Reading a Charged Loop: One Helical Binder and Its Substitutions

The residue to notice first is a glutamate on the target. It sits in a loop beside an aspartate, and together they make a small acidic patch on a surface that otherwise offers lysines and an arginine. A binder here has to answer both kinds of charge, and the less polar ground between them.

The target was UPF0235 protein H2LOC_003170, from Methylocystaceae. The structures were model-generated, and the effects on binding were predicted by scoring those modelled interfaces; nothing was measured.

The target sequence: MAEPQAAWIAESDGVALWLRLTPKGGRDALEGVEQLSDGRSVVKARVRAAPEDGRANAALVELVAKALDTSKSAVSVVGGHTSRVKKLFIAGDAARIVKALAARLTPENH

The starting binder, a 94-residue helical minibinder: SIRAFYERVKRRVIAALRAFEAGEVSPAELDARLAVEGDRLDLDAERGGRLFDRLFAIIEVVRYYAPTAAEEGTEEAYQALLRKVREKRERLEQ

The two are predicted to dock like this:
């Protein structure tokens, strides 16, 4: 039985982040945390970009970098290249990144 | 070699696309087969580097259309998937 997983996990050199991406979604936005049917938690994301030629993944990287006030080069797709559920890695100070994600994406933020 | 691995995955992707064009597999089965191949590429993504870029992109776009066709079951959704499958299979085979 797979263990439930948080949408982001601090690592020594940054943060791993799981998202579900909707390409051609009408806007570029991070829309909060949702729980998938298998118990995994992911950040909902949408981008305007089409899912062709890597454009949706590139737009997602830019969206996350802007949301976390970091460079695009610090953000990479590290898994799920062909799936709507993507794994990203955000290089940098893990504590700062986790704080920024929680502040932006938790239901306690009104 | 990483090139030989890439060529094996590519061959299986082409075979899946052709099977769908021939009416031999459903949109859901096409999606499942491509998910397996995408996962195989992901396991070696660092080693593959840019070699994998085109195949990643092709699998991704087909997998954008396939679940919609499976869930909606409409002729319109099926034809949208089929057009994309044909286009991408042709790109892979030149």
């Amino acid at each position: 039985m797979a263990e439930p997983q948080a949408a982001w996990i601090a690592e020594s050199d940054g943060v791993a982040l799981w998202l579900r991406l909707t390409p051609k979604g009408g806007r570029d936005a991070l829309e909060g945390v949702e729980q998938l049917s298998d118990g995994r938690s992911v950040v909902k994301a949408r981008v305007r970009a089409a899912p062709e030629d890597g454009r949706a993944n590139a737009a997602l990287v830019e969206l996350v970098a802007k949301a976390l006030d970091t460079s695009k080069s610090a953000v990479s797709v590290v898994g799920g290249h062909t799936s709507r559920v993507k794994k990203l890695f955000i290089a940098g100070d893990a504590a700062r990144i986790v704080k920024a994600l929680a502040a932006r994406l938790t239901p306690e933020n009104h | 070699s990483i090139r030989a691995f890439y060529e094996r995955v590519k061959r299986r992707v082409i075979a899946a696309l052709r099977a769908f064009e021939a009416g031999e597999v459903s949109p859901a089965e096409l999606d499942a087969r491509l998910a397996v191949e995408g996962d195989r590429l992901d396991l070696d993504a660092e080693r593959g580097g840019r070699l994998f870029d085109r195949l990643f992109a092709i699998i991704e776009v087909v997998r954008y259309y396939a679940p919609t066709a499976a869930e909606e079951g409409t002729e319109e959704a099926y034809q949208a998937l089929l057009r994309k499958v044909r286009e991408k299979r042709e790109r892979l085979e030149q």

The acidic pair was Glu52 and Asp53. The basic residues were Lys24, Arg84 and Lys86, with Pro23, Pro51, His81 and Thr82 among the neighbours. In the starting model, helix 3 of the binder lay at the centre of the interface. From helix 4, the binder's Lys84 and Lys88 formed salt bridges with Glu52, and its Arg91 formed one with Asp53. From helix 2, the binder's Asp42 hydrogen-bonded to His81 and to the backbone of Gly80 and His81. Each variant below was built on the parent sequence, meaning the best design so far.

The first variant carried D39E+F56M+V85A. Phe56, on helix 3, packed against the target's His81 and Thr82, while Asp39 on helix 2 and Val85 on helix 4 had no steady contact with the target. Introduce D39E+F56M+V85A, and what you got was a large predicted decline in binding. The parent sequence stayed as it was. The model did not settle on a reliable placement, so there were no new contacts to interpret, and the three substitutions could not be told apart.

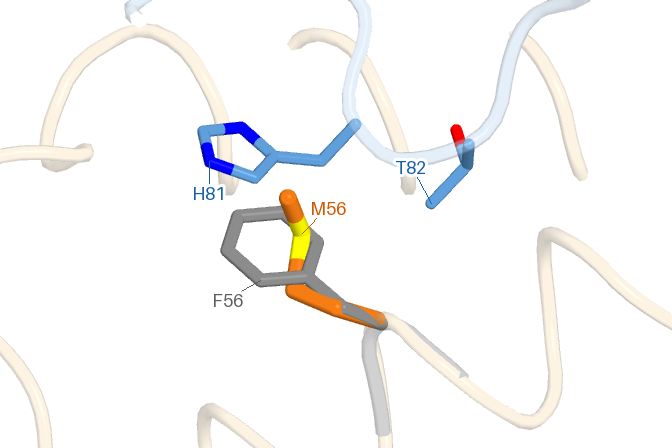
Close-up of F56M, with the old side chain in gray, the new one in orange and the target's His81 and Thr82 in blue; the variant is laid onto the earlier design's pose. Throughout, dashed lines are the polar contacts of just the one model drawn; the discussion ignores those that don't recur across predictions.

Next came E60F. Glu60, in the middle of helix 3, packed on Thr82 and formed a salt bridge with the target's Lys86. Think of E60F as a predicted upgrade to binding; it became the new parent sequence. Phe60 gave up the salt bridge but reached Pro23, Pro51, Thr82, Ser83, Arg84 and Lys86. The likely reason is that a broad aromatic ring covered more of this surface than one charge pair had.

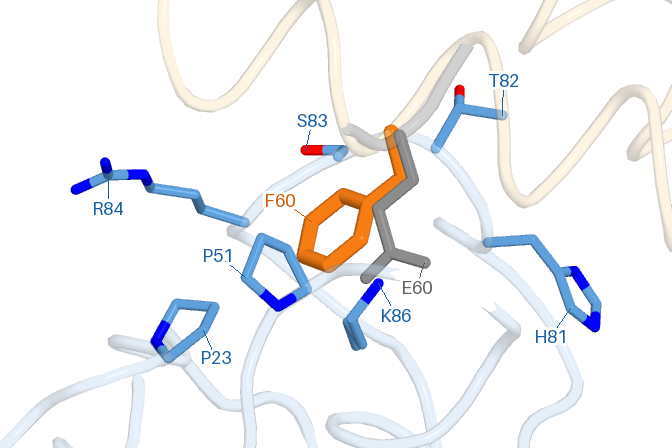
Close-up of E60F with the target's Pro23, Pro51, His81, Thr82, Ser83, Arg84 and Lys86.

On that parent, the next variant combined Y64V+T68D, both on helix 3. Tyr64 packed on Pro23, Lys24, Pro51 and Arg84, and its backbone hydrogen-bonded to Arg84; Thr68 had no steady contact. Carrying Y64V+T68D, the binder was probably stronger than the running best, by prediction, and both substitutions were kept. Val64 held on to Pro51 and the backbone hydrogen bond, while Asp68 formed a salt bridge with Arg84. That new charge pair may have repaid the packing lost with the tyrosine, though the two changes were not separated.

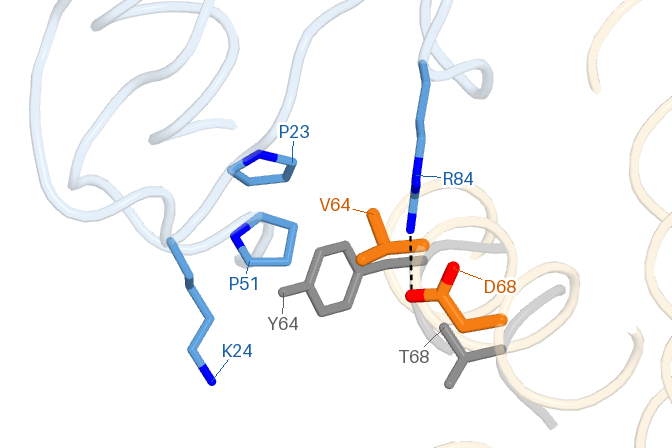
Close-up of Y64V and T68D with the target's Pro23, Lys24, Pro51 and Arg84.

The following variant carried F56M+F60Q+V64F. Phe56 still packed on His81 and Thr82, Phe60 had its wide set of contacts, and Val64 touched Pro51 and kept its backbone bond to Arg84. Computed for F56M+F60Q+V64F: much weaker binding to the target. The parent sequence was unchanged. No dependable pose emerged. Swapping the aromatic Phe60 for a polar glutamine may have contributed, but three substitutions arrived together.

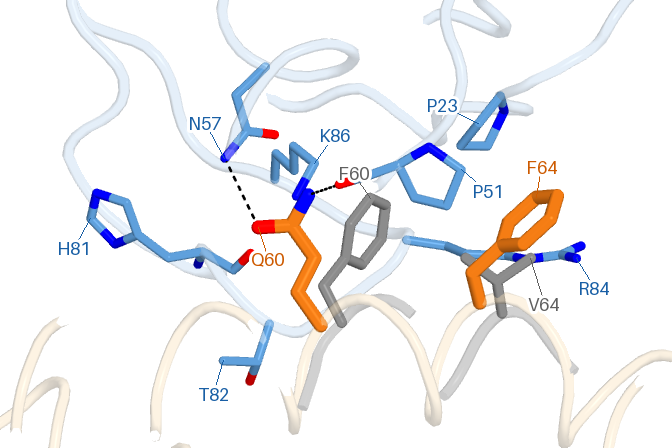
Close-up of F60Q and V64F with the target's Pro23, Pro51, Asn57, His81, Thr82, Arg84 and Lys86.

A45V was a single substitution on helix 2, where Ala45 only grazed His81. The A45V variant was predicted to bind the target about as well as the running best, and it was not carried forward. Val45 still only grazed His81, so the small gain in size probably had little to act on.

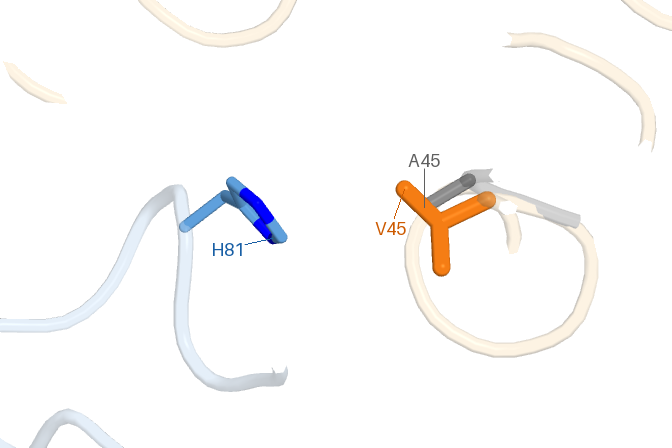
Close-up of A45V with the target's His81.

R63F changed helix 3, where the side chain of Arg63 hydrogen-bonded to the backbone of Thr82. Introduce R63F, and what you got was a large predicted decline in binding. Arg63 stayed. The variant had no trustworthy pose, but phenylalanine cannot form that side-chain hydrogen bond, and its loss is a reasonable suspect.

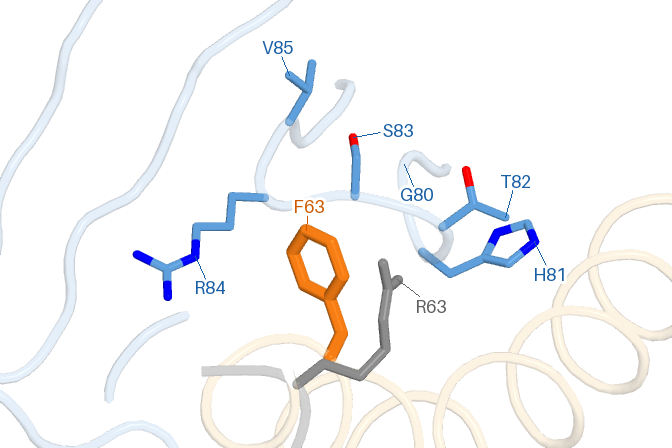
Close-up of R63F with the target's Gly80, His81, Thr82, Ser83, Arg84 and Val85.

Three helix 3 substitutions came next as F56N+A57D+R63L. Phe56 packed on His81 and Thr82, Ala57 packed on Asp53, and Arg63 held the backbone of Thr82. Think of F56N+A57D+R63L as a large predicted downgrade to binding; the parent sequence did not change. Again the modelled placement was unreliable. An aspartate at 57 would have brought negative charge towards Asp53, which may have hurt, as may the loss of Arg63, but the combination hides their shares.

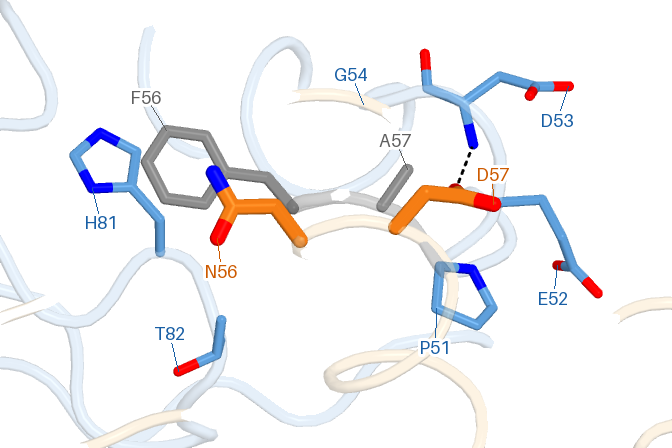
Close-up of F56N and A57D with the target's Pro51, Glu52, Asp53, Gly54, His81 and Thr82.

R91E reversed a charge on helix 4, where Arg91 formed a salt bridge with Asp53. Carrying R91E, the binder was probably no different from the running best, by prediction, and the arginine was retained. Glu91 made no steady contact, and the packing of Asp42 on Gly79 and of Ala57 on Asp53 also disappeared. The salt bridge perhaps contributed little overall; the contacts alone do not explain so small an effect.

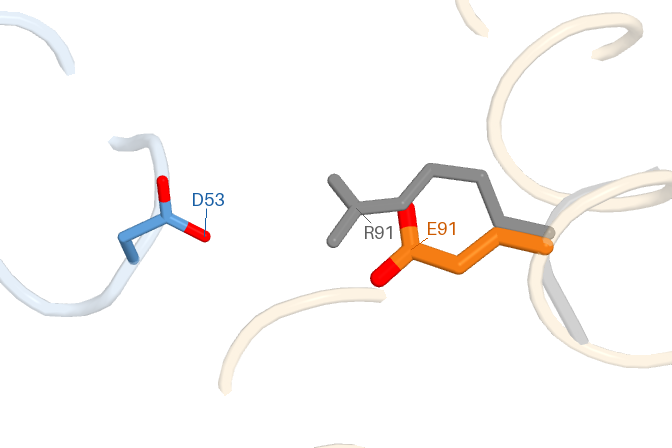
Close-up of R91E with the target's Asp53.

V64P returned to helix 3, where Val64 packed on Pro51 and its backbone hydrogen-bonded to Arg84. Computed for V64P: much weaker binding to the target. Valine remained in the parent sequence. No reliable pose was found. Proline fits poorly within a helix, so the substitution probably disturbed the helix itself.

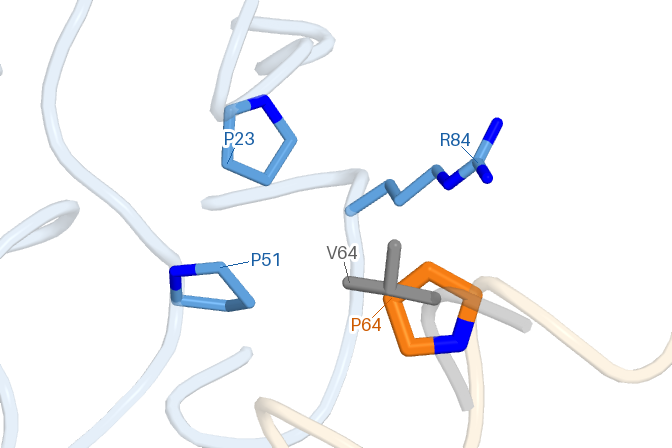
Close-up of V64P with the target's Pro23, Pro51 and Arg84, the variant laid onto the earlier design's pose.

G38M placed a long side chain on helix 2, where Gly38 made only slight contact with Thr82. The G38M variant was predicted to bind the target far less tightly than the running best, and glycine was kept. The pose could not be trusted, but the likely problem was bulk where the parent had no side chain at all.

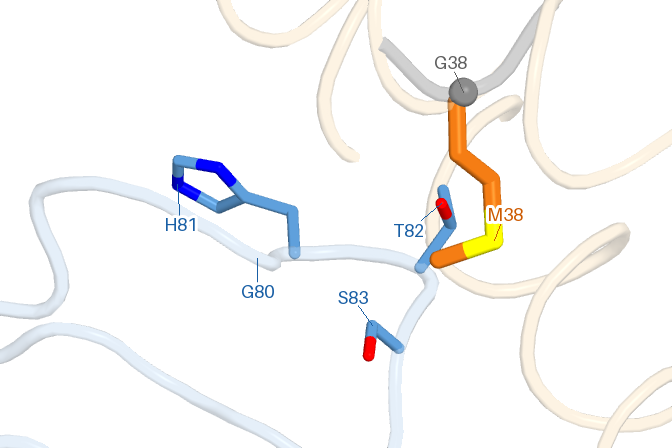
Close-up of G38M with the target's Gly80, His81, Thr82 and Ser83, the variant laid onto the earlier design's pose.

V61A trimmed a helix 3 side chain that packed on Pro51 and Glu52. Introduce V61A, and what you got was a predicted improvement in binding, so alanine entered the parent sequence. Ala61 still touched both residues. The binder's Tyr65 now packed on Pro51 and Glu52 and hydrogen-bonded to Glu52, while Lys84 lost its salt bridge with Glu52. The smaller side chain may have made room for the tyrosine.

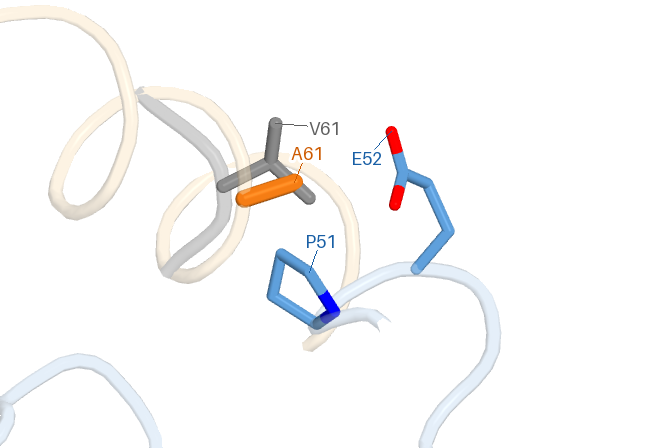
Close-up of V61A with the target's Pro51 and Glu52.

The next variant carried L30F+F56M+P67E. Phe56 packed on His81 and Thr82; Leu30 on helix 2 and Pro67 on helix 3 had no steady target contact. Think of L30F+F56M+P67E as a predicted upgrade to binding, with all three substitutions carried forward. Met56 kept both of the old contacts, Phe30 made none, and Glu67 formed a salt bridge with Arg84. Lys84 regained its bridge to Glu52, while Val64 lost its backbone hydrogen bond and Tyr65 its packing on Pro51 and Glu52. The added charge pair at Arg84 is the plainest candidate for the gain, but it was not tested alone.

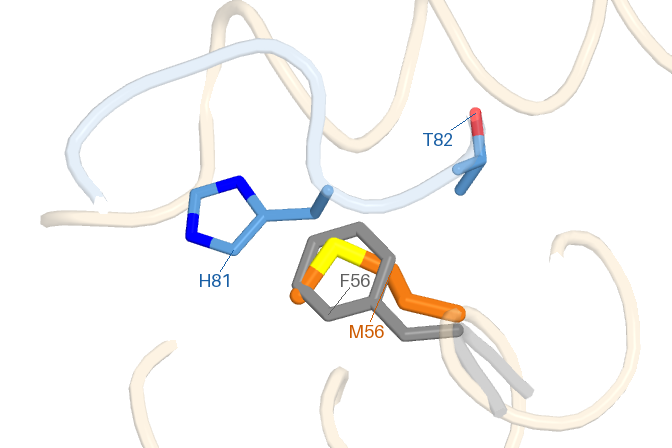
Close-up of F56M with the target's His81 and Thr82.

R50A+I58V+A77S altered two residues on helix 3 and one on helix 4, none of them in steady contact with the target. Carrying R50A+I58V+A77S, the binder was probably much weaker than the running best, by prediction, and the parent sequence stood. The new residues touched nothing on the target either. Elsewhere, Asp42 lost its packing on Gly79 and its hydrogen bond to the backbone of His81, and Phe60 lost Arg84. An indirect effect through the binder's own structure is possible, but the contacts do not establish it.

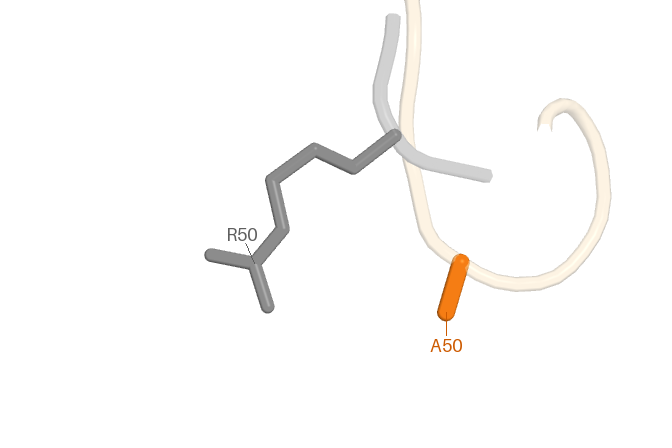
Close-up of R50A, with the old binder laid onto the new pose; no target residue is close enough to be drawn.

D31H+R50A+I58V combined a helix 2 change with two on helix 3, again at positions without steady target contact. Computed for D31H+R50A+I58V: much weaker binding to the target. None of the three was kept. The new residues made no steady contact. Phe60 lost Arg84, yet Arg63 gained a hydrogen bond to Thr82, Tyr65 packed on Pro51, and Lys88 bridged to Glu52. These contacts do not explain the size of the decline.

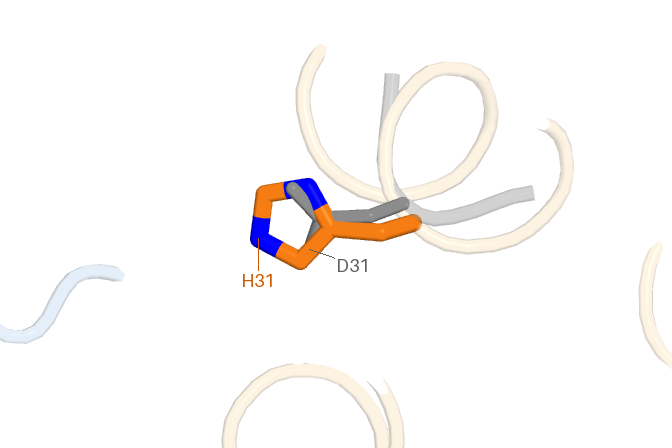
Close-up of D31H; no target residue is close enough to be drawn.

D39E+R50A paired Asp39, which lightly brushed Thr82 from helix 2, with Arg50, which had no steady contact. The D39E+R50A variant was predicted to bind the target about as well as the running best, and the parent sequence was left alone. Glu39 touched Thr82 just as lightly, and Ala50 touched nothing. Keeping the same charge at 39 probably helped make that change mild.

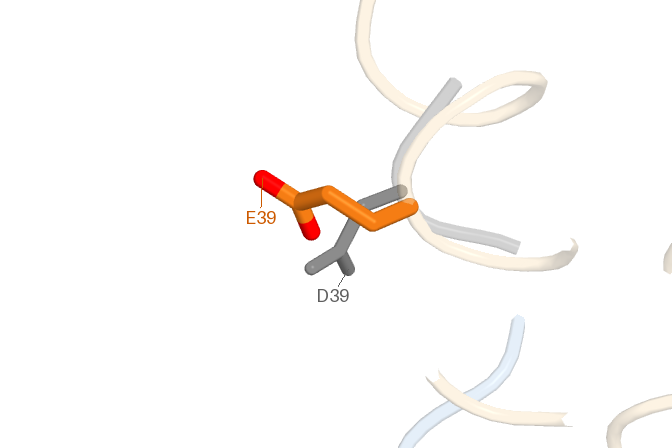
Close-up of D39E; no target residue is close enough to be drawn.

A61I enlarged the helix 3 alanine that packed on Pro51 and Glu52. Introduce A61I, and what you got was a large predicted decline in binding; Ala61 stayed. Ile61 still packed on both residues, and the binder's Glu71 gained a salt bridge with the target's Arg20, but Asp42 lost its packing on Gly79. The extra bulk was probably poorly tolerated, in keeping with the gain predicted when valine became alanine here.

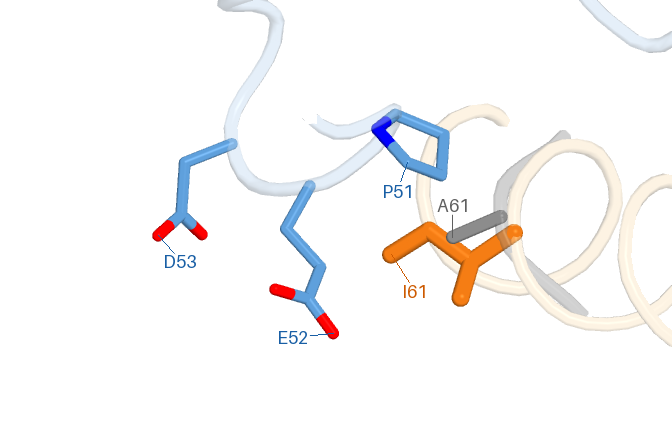
Close-up of A61I with the target's Pro51, Glu52 and Asp53.

The best design overall was therefore the parent sequence that came out of L30F+F56M+P67E, which also carried E60F, Y64V, T68D and V61A. Its predicted binding was far better than that of the starting design.

The final binder sequence: SIRAFYERVKRRVIAALRAFEAGEVSPAEFDARLAVEGDRLDLDAERGGRLFDRLMAIIFAVRVYAEDAAEEGTEEAYQALLRKVREKRERLEQ

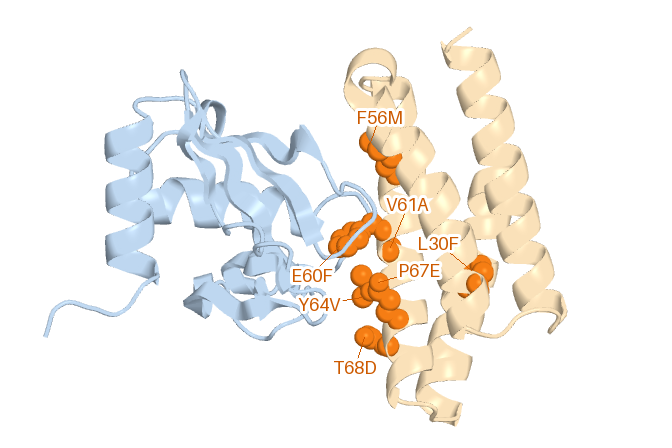
The whole final complex, with the target in pale blue, the binder in pale orange and the side chains that differ from the start as orange spheres.

What, then, did this target want? The predictions favored a broad aromatic at 60, lying across Pro23, Pro51 and Thr82 to Lys86, and a small residue at 61, where alanine did better than valine or isoleucine. They favored arginine at 63 to hold the backbone of Thr82, and glycine at 38. At 64, valine served well and proline should be avoided. Acidic residues at 67 and 68 suited Arg84, though each arrived with other changes. Position 56 accepted phenylalanine or methionine against His81 and Thr82, depending on the company they kept. Asp42, never varied, held the Gly80 and His81 backbone throughout most of the models. Basic residues on helix 4 matched Glu52 and Asp53, but Arg91 looked dispensable. Lastly, caution is due away from the interface: both variants with I58V declined sharply, while R50A with D39E did not, which casts suspicion on I58V without proving it.